A binder at this site has to satisfy two kinds of chemistry at once. The target, an ATP-binding protein from Bacteroidales, presents a helical surface rich in nonpolar and aromatic side chains, and beside it a group of loops carrying both acids and bases. Covering nonpolar surface is usually favorable, but covering a charge strips away its water, a cost that a polar partner has to repay.

Target sequence: MLMVQLNPFIIEGYLSPEYFCDRVEETALLTRHLTNRCNVALIAPRRLGKSGLIYNCFQKENIREQYHCIYIDIYDTKNLNEFVYALGKGILTALKPKGRKVWEFFLNMLQSLKSTITFDINGNPEWSVGLGDIQAPDITLDEIFAYLEQADKPCLVAIDEFQTVANYPEKTVEATLRKRIQNCHNANFVFSGSKRHMMALMFTSQSRPFYHSSSIMGLEAINEQTYLDFANHHLARNNKEISAAAFTYLYHHFDGITWYIQYVLNMLYTSISDRSLLQEDDVRMAIDSILSQQRFAYQALLYQLTAKQKQLLIAIAQEGKPSSLMSQEFLQKYHLGASTVQGAVKTLLDRDFITQDEGVYQLCDKFLELSLRAG

The starting design is a minibinder of 64 residues: MSRFFRGYKRYLFRAFQLYGKYSDEFSRYDSDDRRNLFRDLLDRHGFSEEEKDGTLDIYDKLFR

Computed backbone of the complex, before any changes:
Amino acid sequence: MLMVQLNPFIIEGYLSPEYFCDRVEETALLTRHLTNRCNVALIAPRRLGKSGLIYNCFQKENIREQYHCIYIDIYDTKNLNEFVYALGKGILTALKPKGRKVWEFFLNMLQSLKSTITFDINGNPEWSVGLGDIQAPDITLDEIFAYLEQADKPCLVAIDEFQTVANYPEKTVEATLRKRIQNCHNANFVFSGSKRHMMALMFTSQSRPFYHSSSIMGLEAINEQTYLDFANHHLARNNKEISAAAFTYLYHHFDGITWYIQYVLNMLYTSISDRSLLQEDDVRMAIDSILSQQRFAYQALLYQLTAKQKQLLIAIAQEGKPSSLMSQEFLQKYHLGASTVQGAVKTLLDRDFITQDEGVYQLCDKFLELSLRAG
Amino acid sequence: MSRFFRGYKRYLFRAFQLYGKYSDEFSRYDSDDRRNLFRDLLDRHGFSEEEKDGTLDIYDKLFR
Repeated sequence: MLMVQLNPFIIEGYLSPEYFCDRVEETALLTRHLTNRCNVALIAPRRLGKSGLIYNCFQKENIREQYHCIYIDIYDTKNLNEFVYALGKGILTALKPKGRKVWEFFLNMLQSLKSTITFDINGNPEWSVGLGDIQAPDITLDEIFAYLEQADKPCLVAIDEFQTVANYPEKTVEATLRKRIQNCHNANFVFSGSKRHMMALMFTSQSRPFYHSSSIMGLEAINEQTYLDFANHHLARNNKEISAAAFTYLYHHFDGITWYIQYVLNMLYTSISDRSLLQEDDVRMAIDSILSQQRFAYQALLYQLTAKQKQLLIAIAQEGKPSSLMSQEFLQKYHLGASTVQGAVKTLLDRDFITQDEGVYQLCDKFLELSLRAG
Repeated sequence: MSRFFRGYKRYLFRAFQLYGKYSDEFSRYDSDDRRNLFRDLLDRHGFSEEEKDGTLDIYDKLFR
């Protein structure tokens, strides 16, 4: 009999505590802050599991029953209008399963957004496409915060990639949000962000509106042995085990970054190999298979860069973690002109091809880095 | 994955990931048949008409 088997190594999203590796202390700390009416700034590198941590907190029975738990990701937003749209949509999504009276109360408070909300044949609401429908985003934001204050349960609001608001063309968004959040007594917030320097400036600089607004929380990589135990607990379902040496290679190859380790473990879980004890070569083969499958996606992505932008990106990938892109050593090694670097680096940073953290440049995507090194 | 590259269409990255997953199978067919198979694959995976058209525009530029 064929059984459809869930792959226990979740790559995107959150399924349940069983498939979420560790984070027991971090979940407890986040929960204590939020239930003690403290806002949290959660600052950690991309793909280390910040969203999973938030969901692990929100799924707890006492949290789920006592709060409206709202999650939004503002990564792609460009202005206050889009932020307000995302926030309203996130609230409606959280309220829909809780019953008509609950979500109707919210929608009735949103007088400025009536044309944005549509209903299916059964009378269920949906948040339609059409950002132009928000003609007065400040008014809509006031309506949303009035709802948060008057909601039948206190609200927990997680805003992912919060540093995005710092780049909006409206100069007052941070101050506007800070004022409304400070005056809202029925909601608490998690401000999650992966651009660590920007997030640190926003929350720890005396000149910024969010100074003293939140407890600062970070994430480290999951402990290697704890993660190995998790991996082997789940691999055993498919009659597999990863050797400690192979896992050490995998873990350090990706700097302990959860998303990459999950991706490779996901591949190993279903691999064609008949070998029950997975070795380093099995990990290398899984990585090669991933890169092969990704190559066309990376080709399409890179097609949108200029030749000079691509040249700089490849140079950074080959160097790994250069601290200076303008040094004569770097320019000579990769046959780059200073004008090429000056013209290209801002775009690569703005489009998230690379990061600059503590004076060090690096590709944001380790699989892309590996792909470019191989070519 | 696509949500990590600002200013780029998320559906494009997802579409070409999907192409890569089936690329060995597609390689057995000629260029016109591969294009049609790719469109069919996108349809089965819930891509809209706009997304399919946009993906195939890039496909033609890369593999023409």

All structures and outcomes here are computed, with each effect judged from a predicted interface and nothing measured in a lab.

In the starting model, the binder's opening loop lies against the target's loops, with binder Phe5 on target Leu301 and Phe353. Binder Arg6 and Arg10 form salt bridges with target Asp352 and Asp76, respectively. The binder's first and third helices cover the target's helical stretch from Gln294 to Gln304. Each mutant is made from, and compared with, the best design so far, called the parent.

What happens on changing glutamine 17 to tyrosine in the binder's first helix and leucine 62 to tyrosine in its third?

Result: Computed binding goes down sharply, and the parent stays. In the parent, Gln17 hydrogen bonds to target Gln294, while Leu62 rests against target Gln299, Ala300 and Tyr303. The mutant cannot be placed reliably on the target, so there are no new contacts to interpret. A lost hydrogen bond or crowding by the larger rings could be responsible, but the two changes cannot be separated.

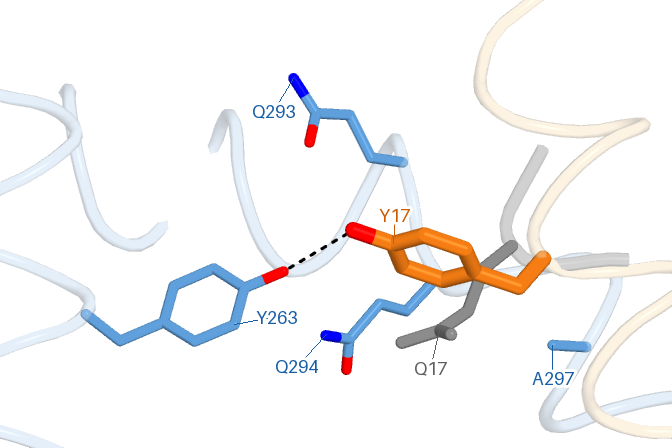
Glutamine 17 to tyrosine, with the old side chain in gray, the new one in orange, and target Tyr263, Gln293, Gln294 and Ala297 in blue. Only one of the repeated predictions is pictured each time, with dashes for its possible hydrogen bonds; the text follows the consensus of the predictions, so the two can differ.

What is the effect of changing arginine 3 to tyrosine in the binder's opening loop?

Result: Computed binding stays about level, and the change is not kept. Arg3 only grazes target Arg46, Asp73 and Tyr75, and the tyrosine merely brushes Arg46. Neither side chain is closely engaged in these models, which may explain why trading a charge for a ring matters so little.

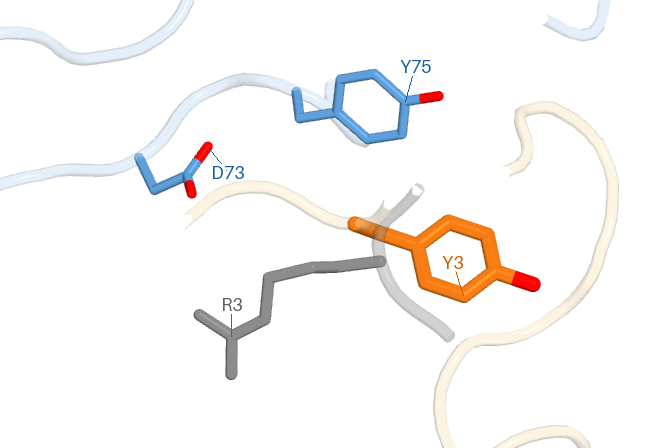
Arginine 3 to tyrosine, shown with target Asp73 and Tyr75.

How does the binder respond to changing serine 23 to proline in its first helix?

Result: Computed binding goes down, so the parent keeps its serine. Ser23 lies against target Phe296, whereas the proline has no lasting contact with the target. Proline lacks the backbone NH needed for a helical hydrogen bond, so it may also distort the part of the helix that meets this aromatic ring.

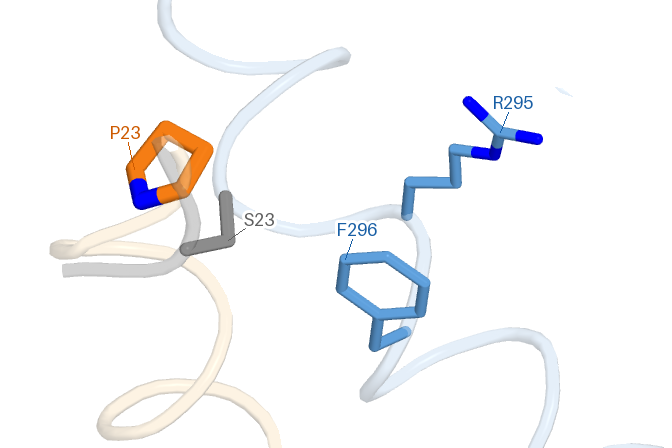
Serine 23 to proline, shown with target Arg295 and Phe296.

What follows from changing lysine 9 to leucine and serine 23 to tyrosine, both in the binder's first helix?

Result: Computed binding goes up, and this mutant becomes the parent. Lys9 has no stable partner on the target, but Leu9 nestles among target Leu301, Gln304, Arg351 and Phe353. Tyr23 keeps the serine's contact with target Phe296, now offering a ring of its own. Binder Leu12 also reaches target Gln304, and binder Phe13 reaches target Leu301. In exchange, binder Phe5 leaves target Asp365 and Leu368, and binder Arg6 loses a backbone hydrogen bond to target Tyr75.

Leucine plausibly suits this partly nonpolar patch, and removing lysine may relieve repulsion from target Arg351. The tyrosine could contribute too, so the gain belongs to the pair.

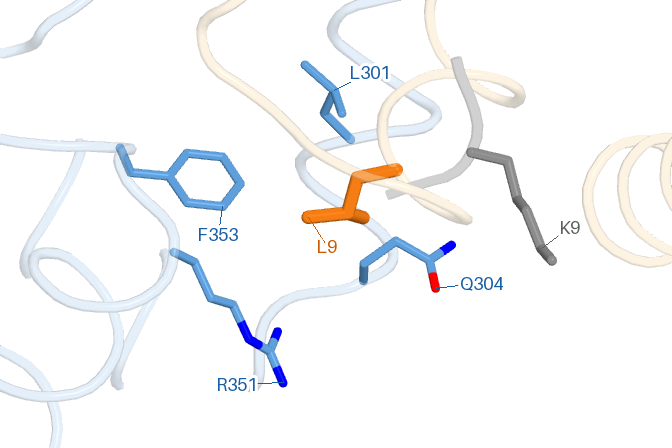
Lysine 9 to leucine, shown with target Leu301, Gln304, Arg351 and Phe353.

What does changing arginine 6 to valine do in the binder's opening loop?

Result: Computed binding goes down, and the parent stands. Arg6 lies against target Tyr75 and forms a salt bridge with target Asp352, although it also sits near the positive charge of target Lys195. Valine gives up these contacts and touches target Arg351 instead. The salt bridge and the long side chain's packing appear to be worth more than any relief from the neighboring like charge.

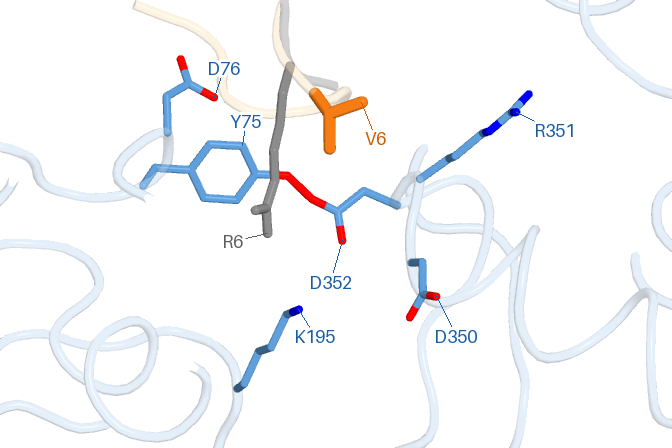
Arginine 6 to valine, shown with target Tyr75, Asp76, Lys195, Asp350, Arg351 and Asp352.

In the binder's third helix, what comes of changing leucine 62 to phenylalanine?

Result: Computed binding is essentially unchanged, so leucine remains. Leu62 touches target Ala300 and Tyr303, while the phenylalanine touches only Tyr303. Binder Phe63 picks up both of those target residues as binder Ile58 and Lys61 lose Tyr303, and binder Tyr8 gains a hydrogen bond to target Gln304. The contacts seem to be redistributed with no net benefit.

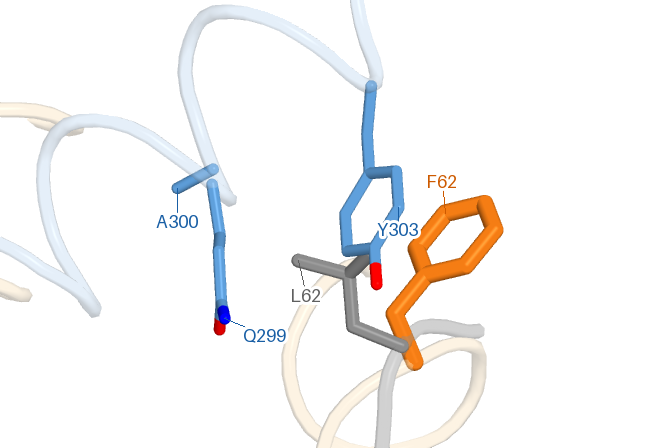
Leucine 62 to phenylalanine, shown with target Gln299, Ala300 and Tyr303.

One binder position further along, what about changing phenylalanine 63 to tryptophan?

Result: Computed binding holds steady, and the parent is retained. Tryptophan preserves the contact that Phe63 makes with target Phe296 and extends to target Gln299. Either aromatic side chain apparently serves here, and touching an additional residue does not by itself improve the prediction.

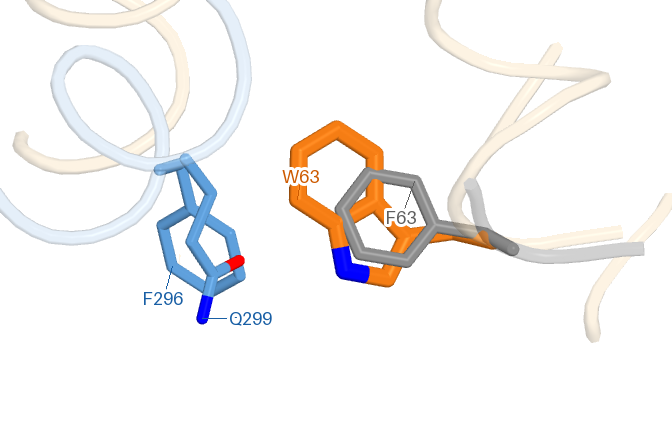
Phenylalanine 63 to tryptophan, shown with target Phe296 and Gln299.

What happens on changing tyrosine 8 to glutamine in the binder's first helix?

Result: Computed binding goes up, and the change is carried forward. Tyr8 rests on target Gln304, which the glutamine hardly reaches. Nearby, binder Arg6 gains a hydrogen bond to the backbone of target Asp350. The contacts at position 8 do not explain the gain, but a smaller, more flexible side chain may let the adjoining loop settle more favorably.

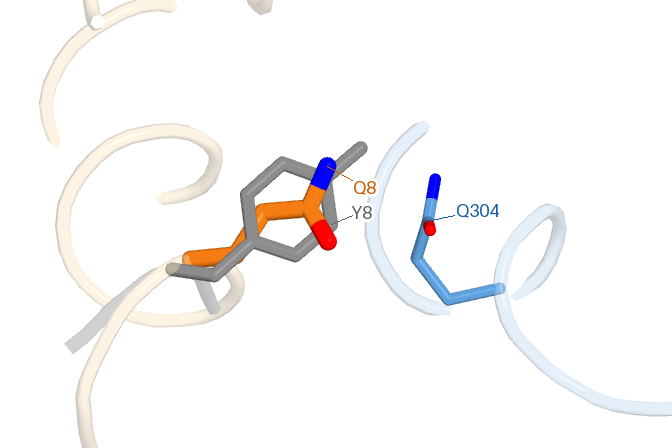
Tyrosine 8 to glutamine, shown with target Gln304.

How does changing leucine 9 to tryptophan, in the same binder helix, play out?

Result: Computed binding goes down, and leucine stays. The tryptophan still meets target Leu301 and Gln304 but lacks leucine's contacts with target Arg351 and Phe353. The losses spread: binder Phe4 leaves target Trp259, binder Leu12 leaves target Gln304, and binder Phe13 leaves target Leu301. The rigid double ring is probably too large for this spot and props the surfaces apart.

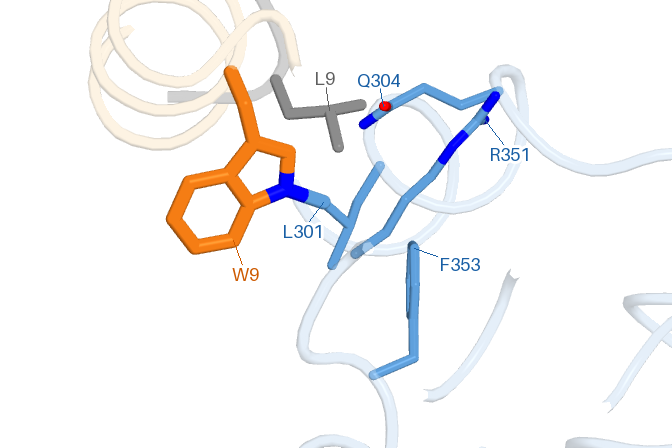
Leucine 9 to tryptophan, shown with target Leu301, Gln304, Arg351 and Phe353.

Back in the binder's opening loop, what is the effect of changing arginine 6 to phenylalanine?

Result: Computed binding goes down, and the mutant is set aside. Arg6 forms a salt bridge with target Asp352 and hydrogen bonds to the backbones of target Tyr75 and Asp350. Phe6 instead lies on target Leu301, Phe353 and Asp365, with a hydrogen bond between its backbone and that of target Arg351. Binder Phe5 shifts from target Leu301 and Phe353 to target Arg46, and binder Phe4 loses target Cys364. The new ring seems to take over a patch that its neighbor already covers, at the cost of arginine's polar contacts.

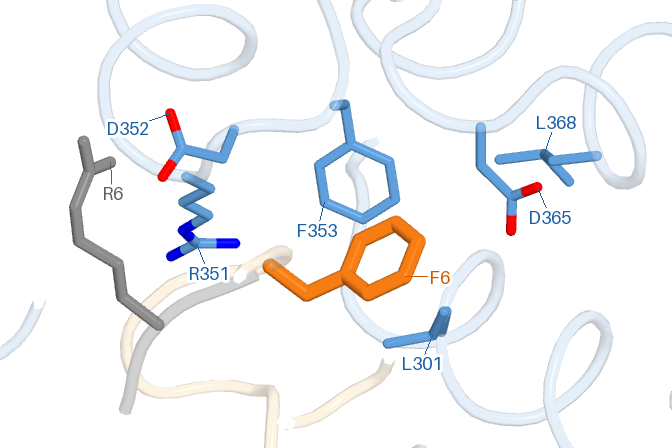
Arginine 6 to phenylalanine, with the old binder overlaid on the new pose, shown with target Leu301, Arg351, Asp352, Phe353, Asp365 and Leu368.

What does changing phenylalanine 5 to tyrosine do in that same loop?

Result: Computed binding goes up, making this mutant the parent. Both rings sit on target Leu301 and Phe353, and elsewhere binder Leu62 loses its contact with target Ala300. These contacts do not account for the improvement. A hydroxyl could suit the polar rim of the patch, near target Asp365, but this model shows no steady hydrogen bond from it.

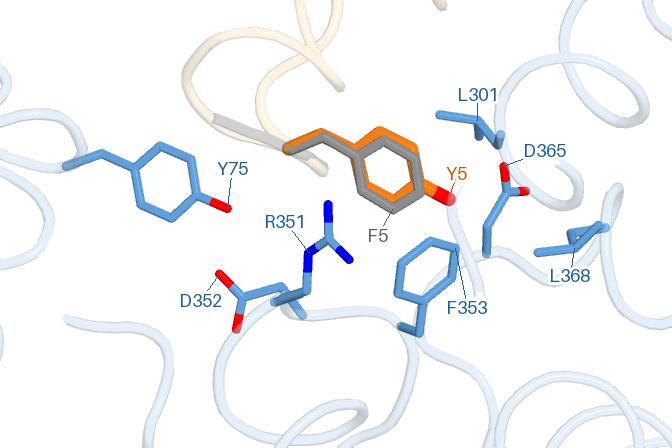
Phenylalanine 5 to tyrosine, shown with target residues including Leu301, Phe353 and Asp365.

What comes of changing leucine 12 to threonine in the binder's first helix?

Result: Computed binding barely moves, and the parent keeps leucine. Leu12 leans on target Gln304, whereas threonine hydrogen bonds to it, and binder Ile58 now touches it as well. Meanwhile, binder Arg6 loses its contact with target Asp76 and its hydrogen bond to the backbone of target Asp350. A glutamine can accept either a packing partner or a polar one, and the gains and losses appear to balance.

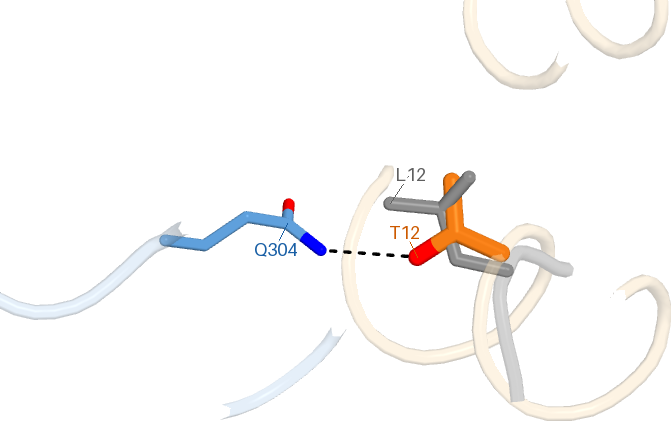
Leucine 12 to threonine, shown with target Gln304.

How does the binder respond to changing leucine 9 to aspartate in its first helix?

Result: Computed binding remains about the same, and the change is not adopted. Aspartate keeps leucine's contacts with target Leu301 and Phe353, drops target Gln304, and forms a salt bridge with target Arg351. Among other shifts, binder Tyr5 and Gln8 gain hydrogen bonds to target Asp365 and Gln304, respectively, while binder Phe4 loses its backbone hydrogen bond to target Tyr75. The salt bridge may repay the cost of placing a charge beside nonpolar groups.

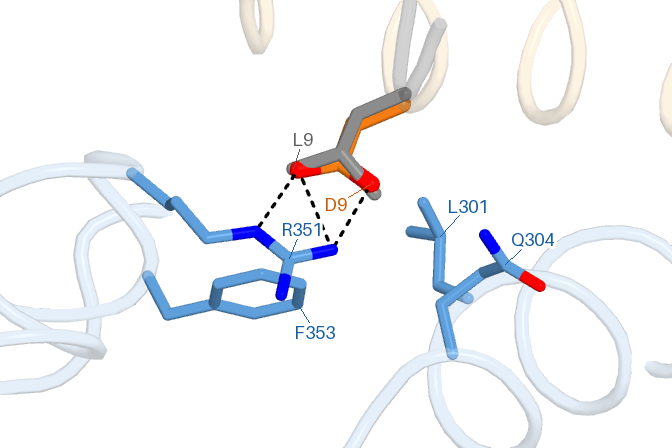
Leucine 9 to aspartate, shown with target Leu301, Gln304, Arg351 and Phe353.

What follows from changing leucine 12 to aspartate in the binder's first helix and phenylalanine 63 to asparagine in its third?

Result: Computed binding goes down steeply, and neither change is kept. Asp12 only skims target Gln304, where leucine makes steady contact, and Asn63 loses phenylalanine's hold on target Phe296 and Gln299. Binder Leu62 regains target Ala300, but binder Phe13 leaves target Leu301, binder Ile58 leaves target Tyr303, and binder Phe4 loses its backbone hydrogen bond to target Tyr75. Replacing nonpolar side chains with short polar ones probably loosens both helices on the target, though each change's share is unknown.

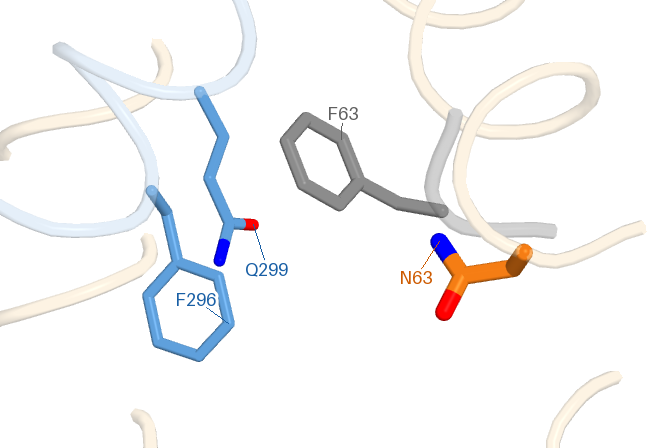
Phenylalanine 63 to asparagine, shown with target Phe296 and Gln299.

What happens on changing arginine 6 to lysine in the binder's opening loop and arginine 10 to valine in its first helix?

Result: Computed binding goes down by a large margin, and the parent stays. Lys6 still touches target Tyr75 but lacks arginine's contact with target Asp76, salt bridge to target Asp352 and hydrogen bond to the backbone of target Asp350. Val10 finds no lasting partner, so the salt bridge from Arg10 to target Asp76 disappears too. Other contacts shift in both directions. Lysine may be unable to match arginine's reach and broad hydrogen bonding despite having the same charge, but its effect cannot be separated from that of the valine.

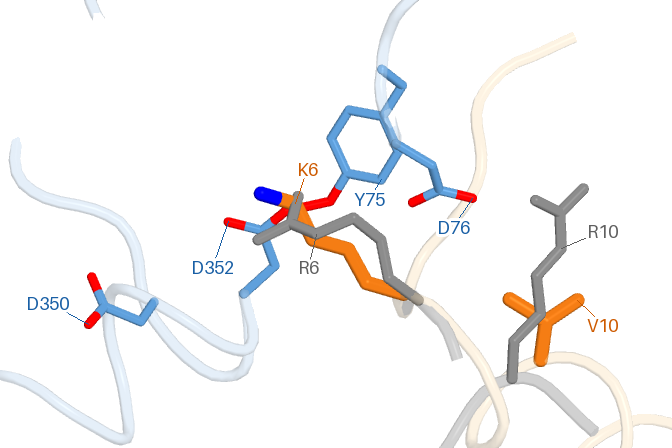
Arginine 6 to lysine and arginine 10 to valine, shown with target Tyr75, Asp76, Asp350 and Asp352.

The best design overall combines phenylalanine 5 to tyrosine, tyrosine 8 to glutamine, lysine 9 to leucine and serine 23 to tyrosine. Its computed binding is far above that of the starting design, and its interface is predicted with confidence.

Final sequence: MSRFYRGQLRYLFRAFQLYGKYYDEFSRYDSDDRRNLFRDLLDRHGFSEEEKDGTLDIYDKLFR

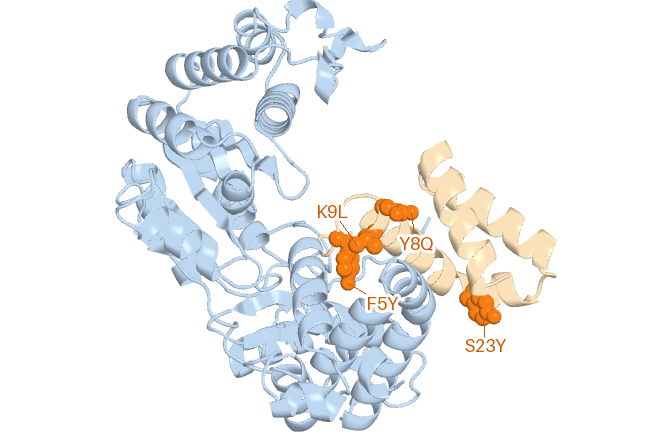
The whole final complex, with the target in pale blue, the binder in pale orange, and the side chains that differ from the start as orange spheres.

At the target's acidic loops, the predictions favor keeping binder Arg6, which engages target Asp352, Asp350 and Tyr75, and every mutant that replaces it fares worse. Binder Arg10 pairs with target Asp76, although it is never tested alone. Beside them, binder Phe4 covers target Trp259 and Cys364, and tyrosine is preferred to phenylalanine at binder position 5, over target Leu301 and Phe353. Binder position 9 suits a modestly sized side chain compatible with target Arg351, either leucine or aspartate, while position 8 does better with glutamine than with tyrosine.

Along the target's helical surface, the favored design keeps a largely nonpolar face. Binder Phe13 lies on target Ala297, Tyr298 and Leu301, binder Phe16, Tyr19, Tyr23 and Phe63 gather around target Phe296, and binder Ile58 and Leu62 meet target Tyr303. Phenylalanine at binder position 62, tryptophan at 63 and threonine at 12 are tolerated without benefit. The predictions argue against proline at 23 and tryptophan at 9, and against the paired changes that put tyrosines at 17 and 62, put short polar residues at 12 and 63, or remove the arginines at 6 and 10.